Researcher: The target is a nuclear transport factor 2 family protein from Streptomyces: MGRNTETLQRFLALIESGAIEEALRLMDPEVVIHEAESLPYSGDFHGPEGFIRLAETVFGLATLSLSDVRLLEDGDTVISRSKAKFTARATGRVLETEVVELYTFRDARIIEIDAFYKDTHAVVEILRP

The starting minibinder is: MLSEEERRREFKEAAKRLKEIVDEFFEEFVERVGGNFDEEDPEFQELYQRYTQRMFEKAKEEFPGDKAFIRNASFLFYIKVRRYVRAQNRRRR

Predicted complex (target, then binder):
């Protein structure tokens, strides 16, 4: 198991346990998070502050849980494949789908998160008021 | 099995309760931190971590097994604390 995989596992565990500030310290100050263009939260989010704004935006639209997380390391990138459950706040409707996230590391810190959805259309539709 | 309407109502009540928990621990944290708005101060960090943990455990008691929902409490608490601290530091600088 590589060092970047261990760091990602720690990041995810810190987020799940609510230790948000500790999790943010695993990010490079120049980190960028890319979200799919069709989503209501699409775009690029810069810095740990950008990650927080993204999380706040998504939380306003739905609760999101990830499960069955599988990690694959390729060089400086750790690929996370997971099951994702969205529960829309406006309607209470539930979507179960899959997400792939590419976490790129530099100096043992996350510098890029690139999010890919198995079914972006389904996410757009479940979040429609 | 809950209907869509029952699920929506249950979710709204849970979200309201979660916000109440966050607000209670945030108010207590602010009172306990006093005038210490230095995020690099070990005492500030210890208080923040302690109240985050206490709030997280309270949320777990009220919403057992709902990990994503409980995690949102921690994000809300972090946001409230950061915004409060930044506002206080701007006034002192």
């Amino acid at each position: 198991m590589g060092r970047n995989t261990e760091t990602l596992q720690r990041f995810l565990a810190l987020i799940e346990s609510g230790a948000i500030e500790e999790a943010l310290r695993l990010m490079d100050p120049e980190v960028v998070i890319h979200e799919a263009e069709s989503l209501p939260y699409s775009g690029d989010f810069h810095g740990p502050e950008g990650f927080i704004r993204l999380a706040e935006t998504v939380f306003g639209l739905a609760t999101l849980s990830l499960s069955d997380v599988r990690l694959l390391e390729d060089g400086d990138t750790v690929i996370s494949r997971s099951k994702a459950k969205f529960t829309a706040r406006a309607t209470g409707r539930v979507l179960e789908t899959e997400v792939v996230e590419l976490y790129t590391f530099r100096d043992a810190r996350i510098i890029e998160i690139d999010a890919f959805y198995k079914d972006t259309h389904a996410v757009v539709e479940i979040l429609r008021p | 099995m809950l209907s869509e309407e029952e699920r929506r109502r249950e979710f709204k009540e849970a979200a309201k309760r979660l916000k109440e928990i966050v607000d209670e621990f945030f108010e207590e944290f602010v009172e306990r931190v006093g005038g210490n708005f230095d995020e690099e101060d070990p005492e500030f960090q210890e208080l923040y971590q302690r109240y985050t943990q206490r709030m997280f455990e309270k949320a777990k008691e009220e919403f057992p097994g709902d990990k994503a929902f409980i995690r949102n409490a921690s994000f809300l608490f972090y946001i409230k604390v950061r915004r409060y601290v930044r506002a206080q530091n701007r006034r002192r600088r």

Modeller: All structures and binding outcomes here are predictions from modelled interfaces, not measurements.

Researcher: Is A68V, in the binder's third helix, harmful or helpful?

Modeller: Very harmful, the prediction says. A68 only grazes target L64 and S65, and with valine the binder finds no reliable pose. There may be too little room for a branched side chain, so alanine stays.

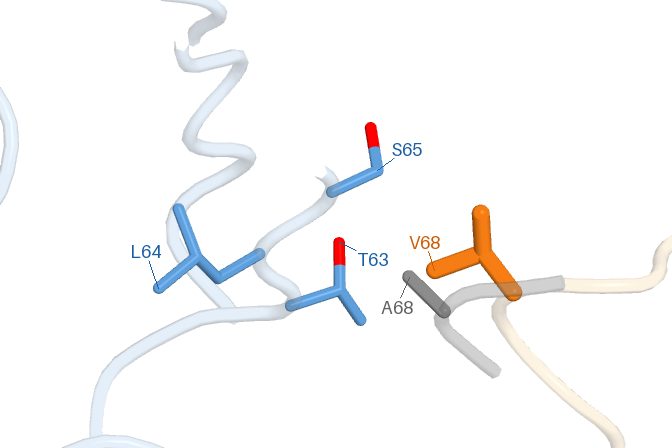
A68V near target T63, L64 and S65, with the old side chain gray, the new one orange and target residues blue. Dashes in these pictures mark polar contacts in a single prediction; only those that persist from model to model count as bonds in the text.

Researcher: Does N72H, in the same helix, raise, lower or preserve binding?

Modeller: It raises predicted binding and gives a new running best. Both side chains rest against target F59, but histidine's flat ring may suit that aromatic neighbour better than a small amide does.

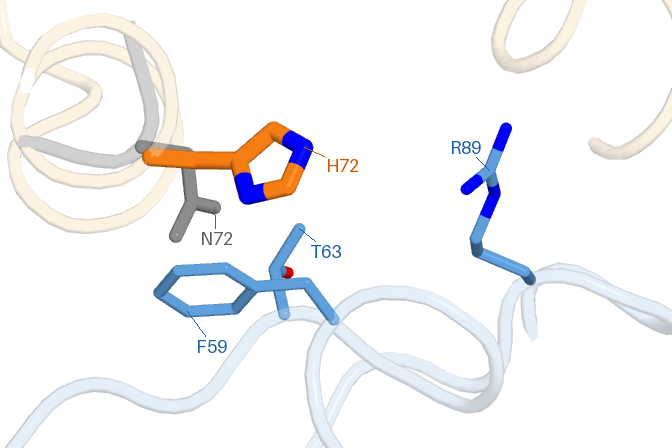
N72H with target F59, T63 and R89.

Researcher: Good or bad for binding: F11R, in the first helix?

Modeller: Neither, as modelled, so F11 stays. Phenylalanine lies against target R89, whereas arginine hydrogen-bonds to the backbone of target R89 and A90 and meets T91 and G92. The new bonds may merely repay the cost of shedding water.

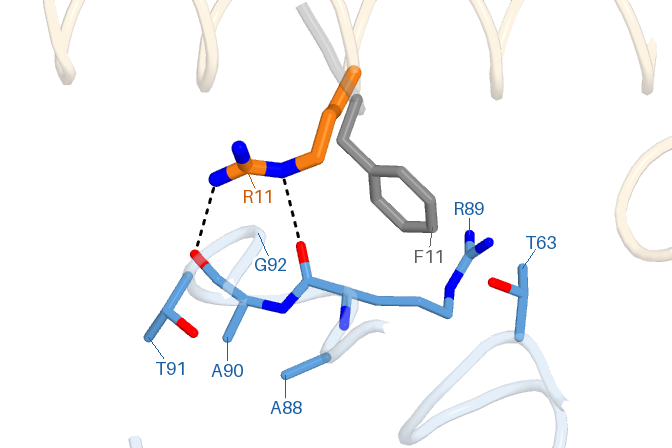
F11R beside target T63 and the stretch from A88 to G92.

Researcher: Would F56T, in the second helix, be preferred over the running best?

Modeller: No, the running best is predicted to bind better. F56 covers target S17 and G18, while threonine makes no lasting contact, and binder A68 also loses target T63. Threonine is probably too short to cover the surface that glycine leaves exposed.

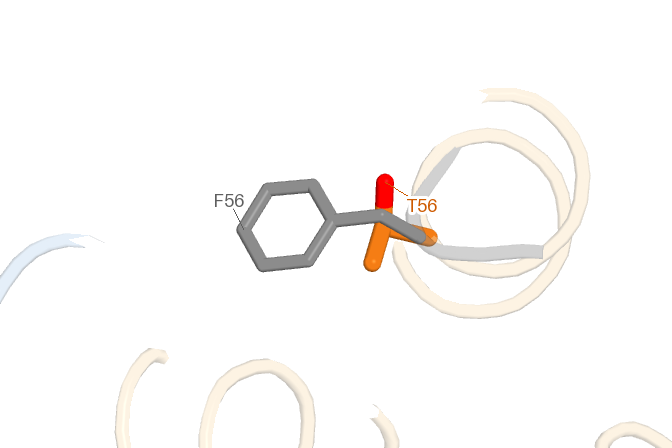
F56T, with the old binder laid onto the new pose and no target residue close enough to draw.

Researcher: Give me a call on S74T/R86Y, both in the third helix: keep, cut or indifferent?

Modeller: Cut; predicted binding worsens sharply. S74 fits against target G18 and I20, but threonine keeps only G18. Tyrosine gives up R86's salt bridge to target E49 and finds no steady partner. Either replacement could be responsible.

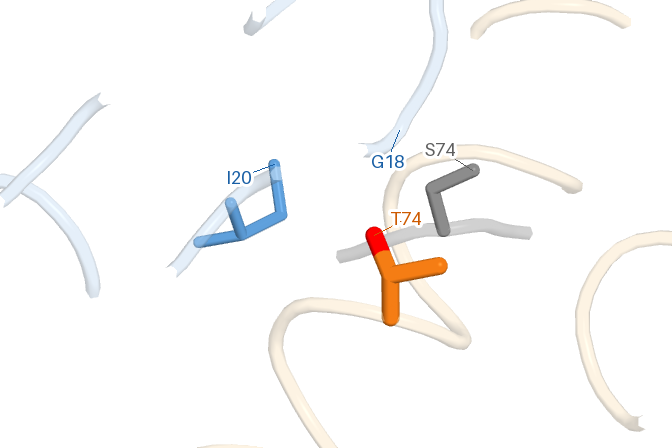
S74T with target G18 and I20.

Researcher: Does Y48H, in the second helix, help or harm?

Modeller: It harms predicted binding, so Y48 remains. Both rings lean on target E21, and histidine even adds a hydrogen bond to it. The contacts don't explain the decline.

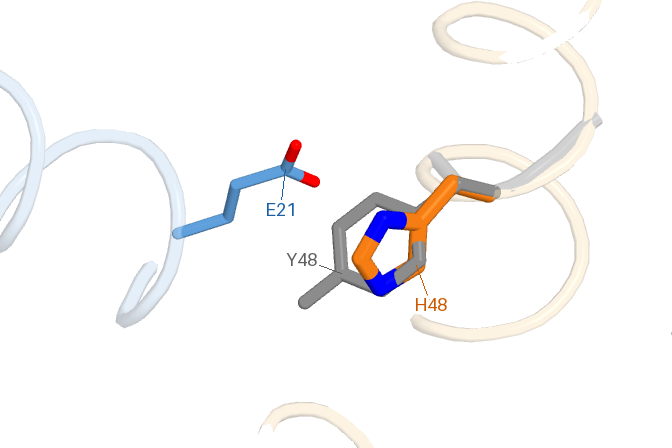
Y48H beside target E21, with the old binder laid onto the new pose.

Researcher: Tell me whether R7T/R8L, in the first helix, raises, lowers or preserves binding.

Modeller: It preserves computed binding and isn't adopted. R7 touches target G92 and R8 touches target A90, while their replacements only skim that loop. Those arginine contacts seem to contribute little here.

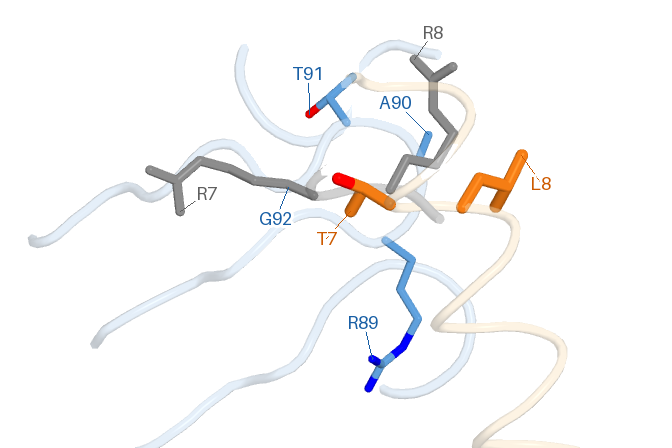
R7T/R8L with target R89, A90, T91 and G92.

Researcher: Is Y48W/Y78W good or bad for binding?

Modeller: Bad, by prediction, so both tyrosines stay. W48 loosens the contact with target E21, while W78, in the third helix, retains tyrosine's target partners I20, E21, L24 and I52. The larger rings gain no partners, though the cost can't be assigned to either.

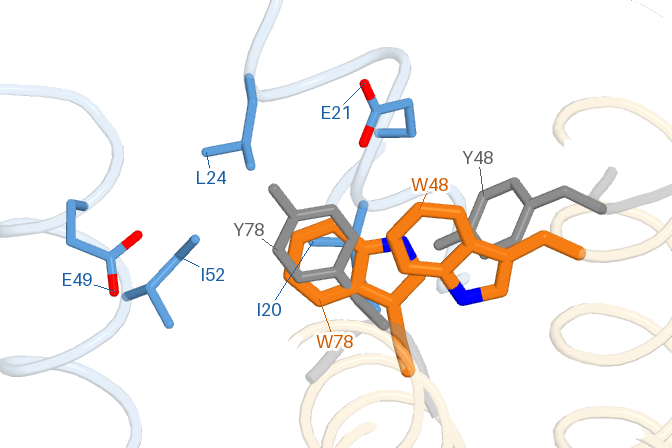
Y48W/Y78W with target I20, E21, L24, E49 and I52.

Researcher: Would R71V, in the third helix, be preferred over the running best?

Modeller: Yes, it is expected to bind better and is carried forward. Arginine contacts target I15 and hydrogen-bonds to the backbone of target L64. Valine instead sits against target E16, which binder K67 now reaches too. A compact side chain may let this helix settle more comfortably, outweighing the lost bond.

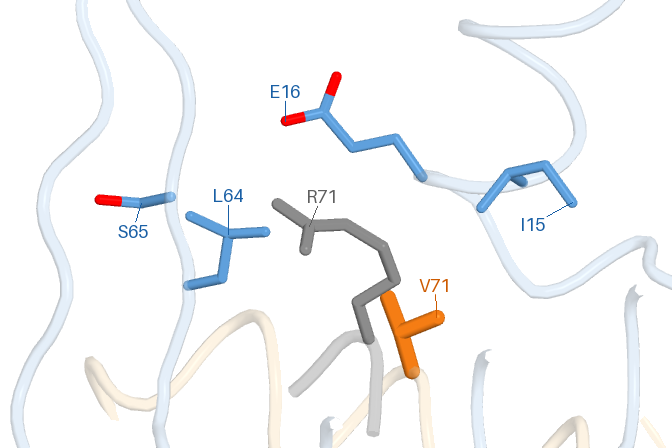
R71V with target I15, E16, L64 and S65.

Researcher: Keep, cut or indifferent on F11W/E40R?

Modeller: Indifferent; modelled binding is flat, and the running best stands. Tryptophan keeps F11's contact with target R89 and trades target F59 for T63. In a binder loop, E40 brushes target R25, but arginine loses that touch, perhaps through like-charge repulsion. Binder H72 also loses target E56.

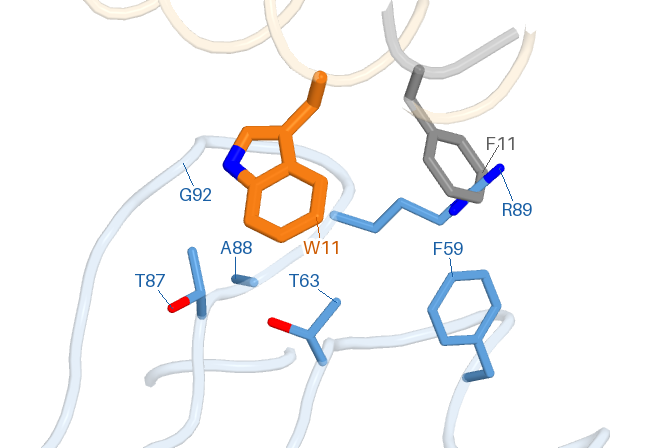
F11W among target residues including F59, T63 and R89.

Researcher: Is F11Y/S74N harmful or helpful?

Modeller: Harmful in the prediction, so it is dropped. Y11 leaves target F59, hydrogen-bonds to T63 and touches T87 and R89. N74 keeps target G18 and I20 and bonds to the backbone of I15 and E16. The pose shifts: binder E4 and R7 lose their hold around target T91, while binder R8, A68 and F69 gain contacts. The added hydrogen bonds may come at the price of a poorer overall fit.

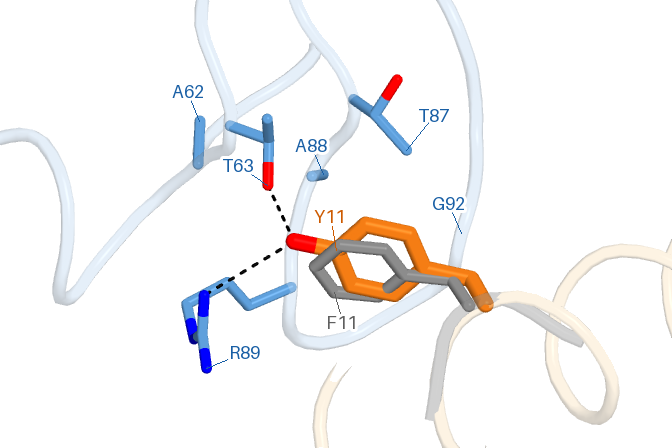
F11Y near target T63, T87 and R89, with the old binder laid onto the new pose.

Researcher: Does R7A/V71L raise, lower or preserve binding?

Modeller: It greatly lowers predicted binding, so neither is kept. Alanine loses R7's contacts with target T91 and G92, including a backbone hydrogen bond. Leucine exchanges target E16 for I15 and F59. Binder K67 also loses E16, and binder F11 and F69 lose F59 as F75 gains it. The longer leucine may unsettle its neighbours, but this pair can't separate the causes.

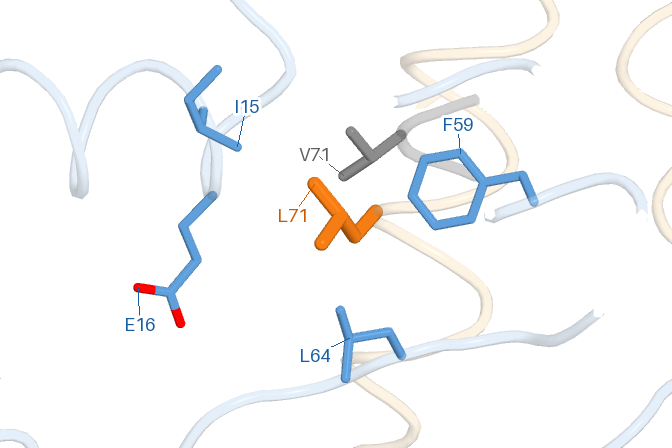
V71L with target I15, E16, F59 and L64.

Researcher: Good or bad: K67R/H72Q, both in the third helix?

Modeller: Neither, as computed, so the running best is unchanged. K67's salt bridge to target E16 fades to a glancing contact with arginine. Glutamine keeps target F59, loses E56 and hydrogen-bonds to R89, while the first helix's contacts reshuffle. Gains and losses may cancel.

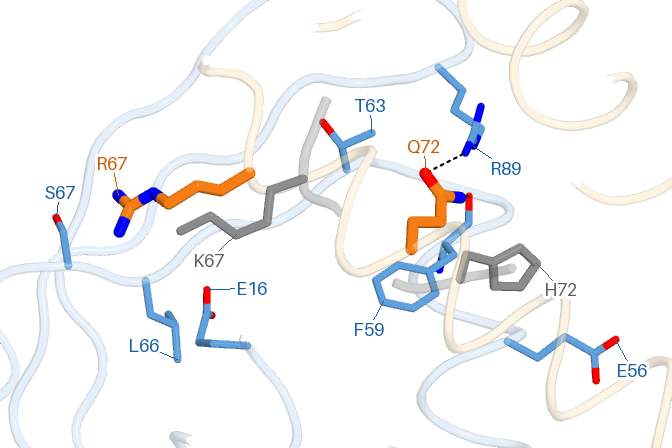
K67R/H72Q among target residues including E16, E56, F59 and R89.

Researcher: Would A15L/K67R be preferred over the running best?

Modeller: Yes, it is predicted to bind better, and both replacements go forward. In the first helix, A15 has no steady target partner, whereas leucine just reaches target F59. This time R67 retains lysine's packing and salt bridge with target E16. Extra hydrophobic bulk or arginine's broader charged group could help, but neither is tested alone.

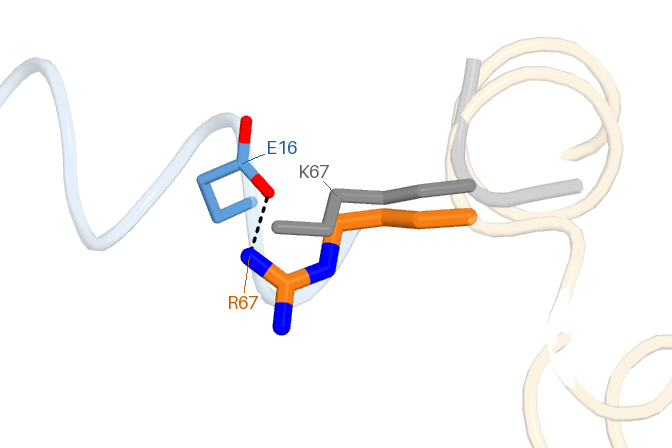
K67R beside target E16.

Researcher: Your call on F75K, in the third helix: keep, cut or indifferent?

Modeller: Cut; expected binding worsens. F75 nestles among target I15, I20, F51, I52 and A55, and lysine loses I15 and F51. A slim, charged chain is probably a poor filler for this hydrophobic patch.

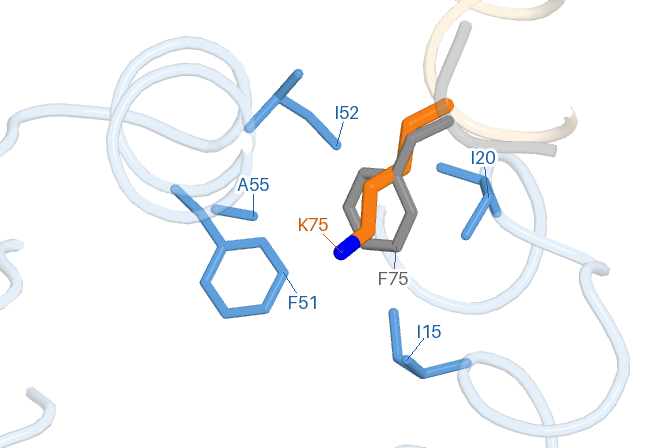
F75K with target I15, I20, F51, I52 and A55.

Researcher: Is V71L on its own harmful or helpful?

Modeller: Harmful, as modelled, so valine stays. It touches target I15 and E16, while leucine holds only I15. Since valine also outperforms arginine, this position seems to favor a short side chain.

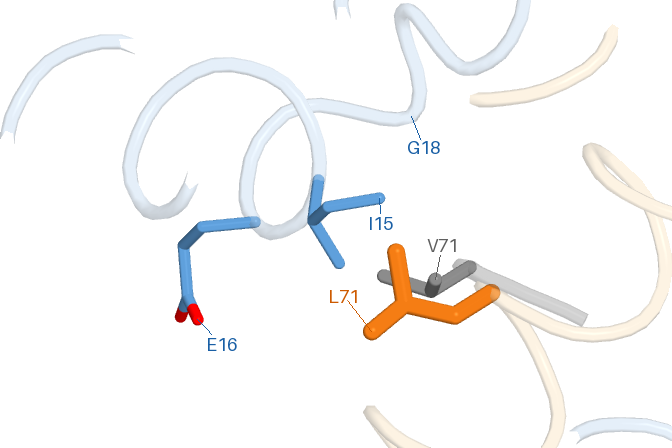
V71L with target I15, E16 and G18.

Researcher: Does E40Q/F75L raise, lower or preserve binding?

Modeller: It lowers predicted binding steeply and is discarded. Neutral glutamine loses the salt bridge that E40 now makes with target R25. Leucine keeps only target I20 of F75's partners, and binder V71 loses target E16. An underfilled hydrophobic patch would agree with F75K, though the lost charge pair may matter too.

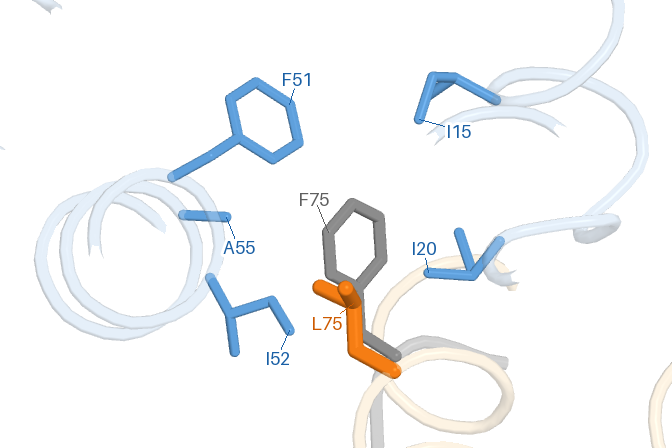
F75L with target I15, I20, F51, I52 and A55.

Researcher: Which design is best overall?

Modeller: The one carrying A15L/K67R/R71V/N72H, which has a confidently modelled interface and is predicted to bind far better than the start: MLSEEERRREFKEALKRLKEIVDEFFEEFVERVGGNFDEEDPEFQELYQRYTQRMFEKAKEEFPGDRAFIVHASFLFYIKVRRYVRAQNRRRR

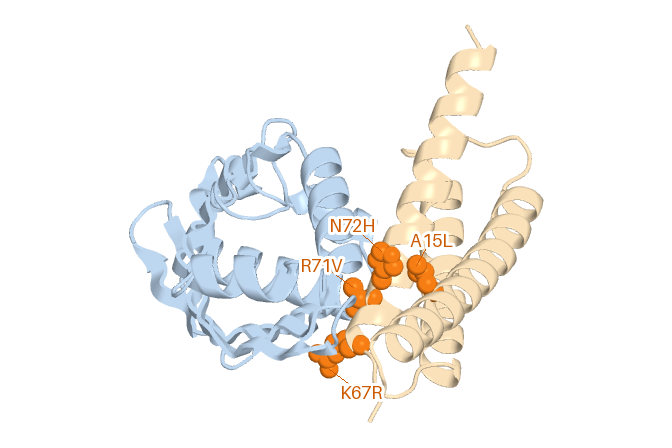
The final complex, with the target pale blue, the binder pale orange and side chains that differ from the start as orange spheres.

Researcher: What does this target want from a binder?

Modeller: The predictions favor an interface carried by the binder's third helix, with aromatic F75 on the hydrophobic patch around target I20 and I52, flanked by Y78 and I79. Nearby they favor compact side chains, alanine at 68 and valine at 71, plus histidine at 72 against target F59. Serine looks safest at 74, though it changes only alongside other positions. From the second helix, F56 should cover target S17 and G18, and Y48 should meet target E21.

Around that core, the favored design pairs binder R67 with target E16, binder E40 with target R25, and binder R82 and R86 with target E49. Its L15 shares credit with R67, while binder positions 7, 8 and 11 tolerate some replacements without gain.

The predictions argue against enlarging binder A68 or V71, giving up the rings at 56 or 75, and assuming that an extra hydrogen bond improves a design.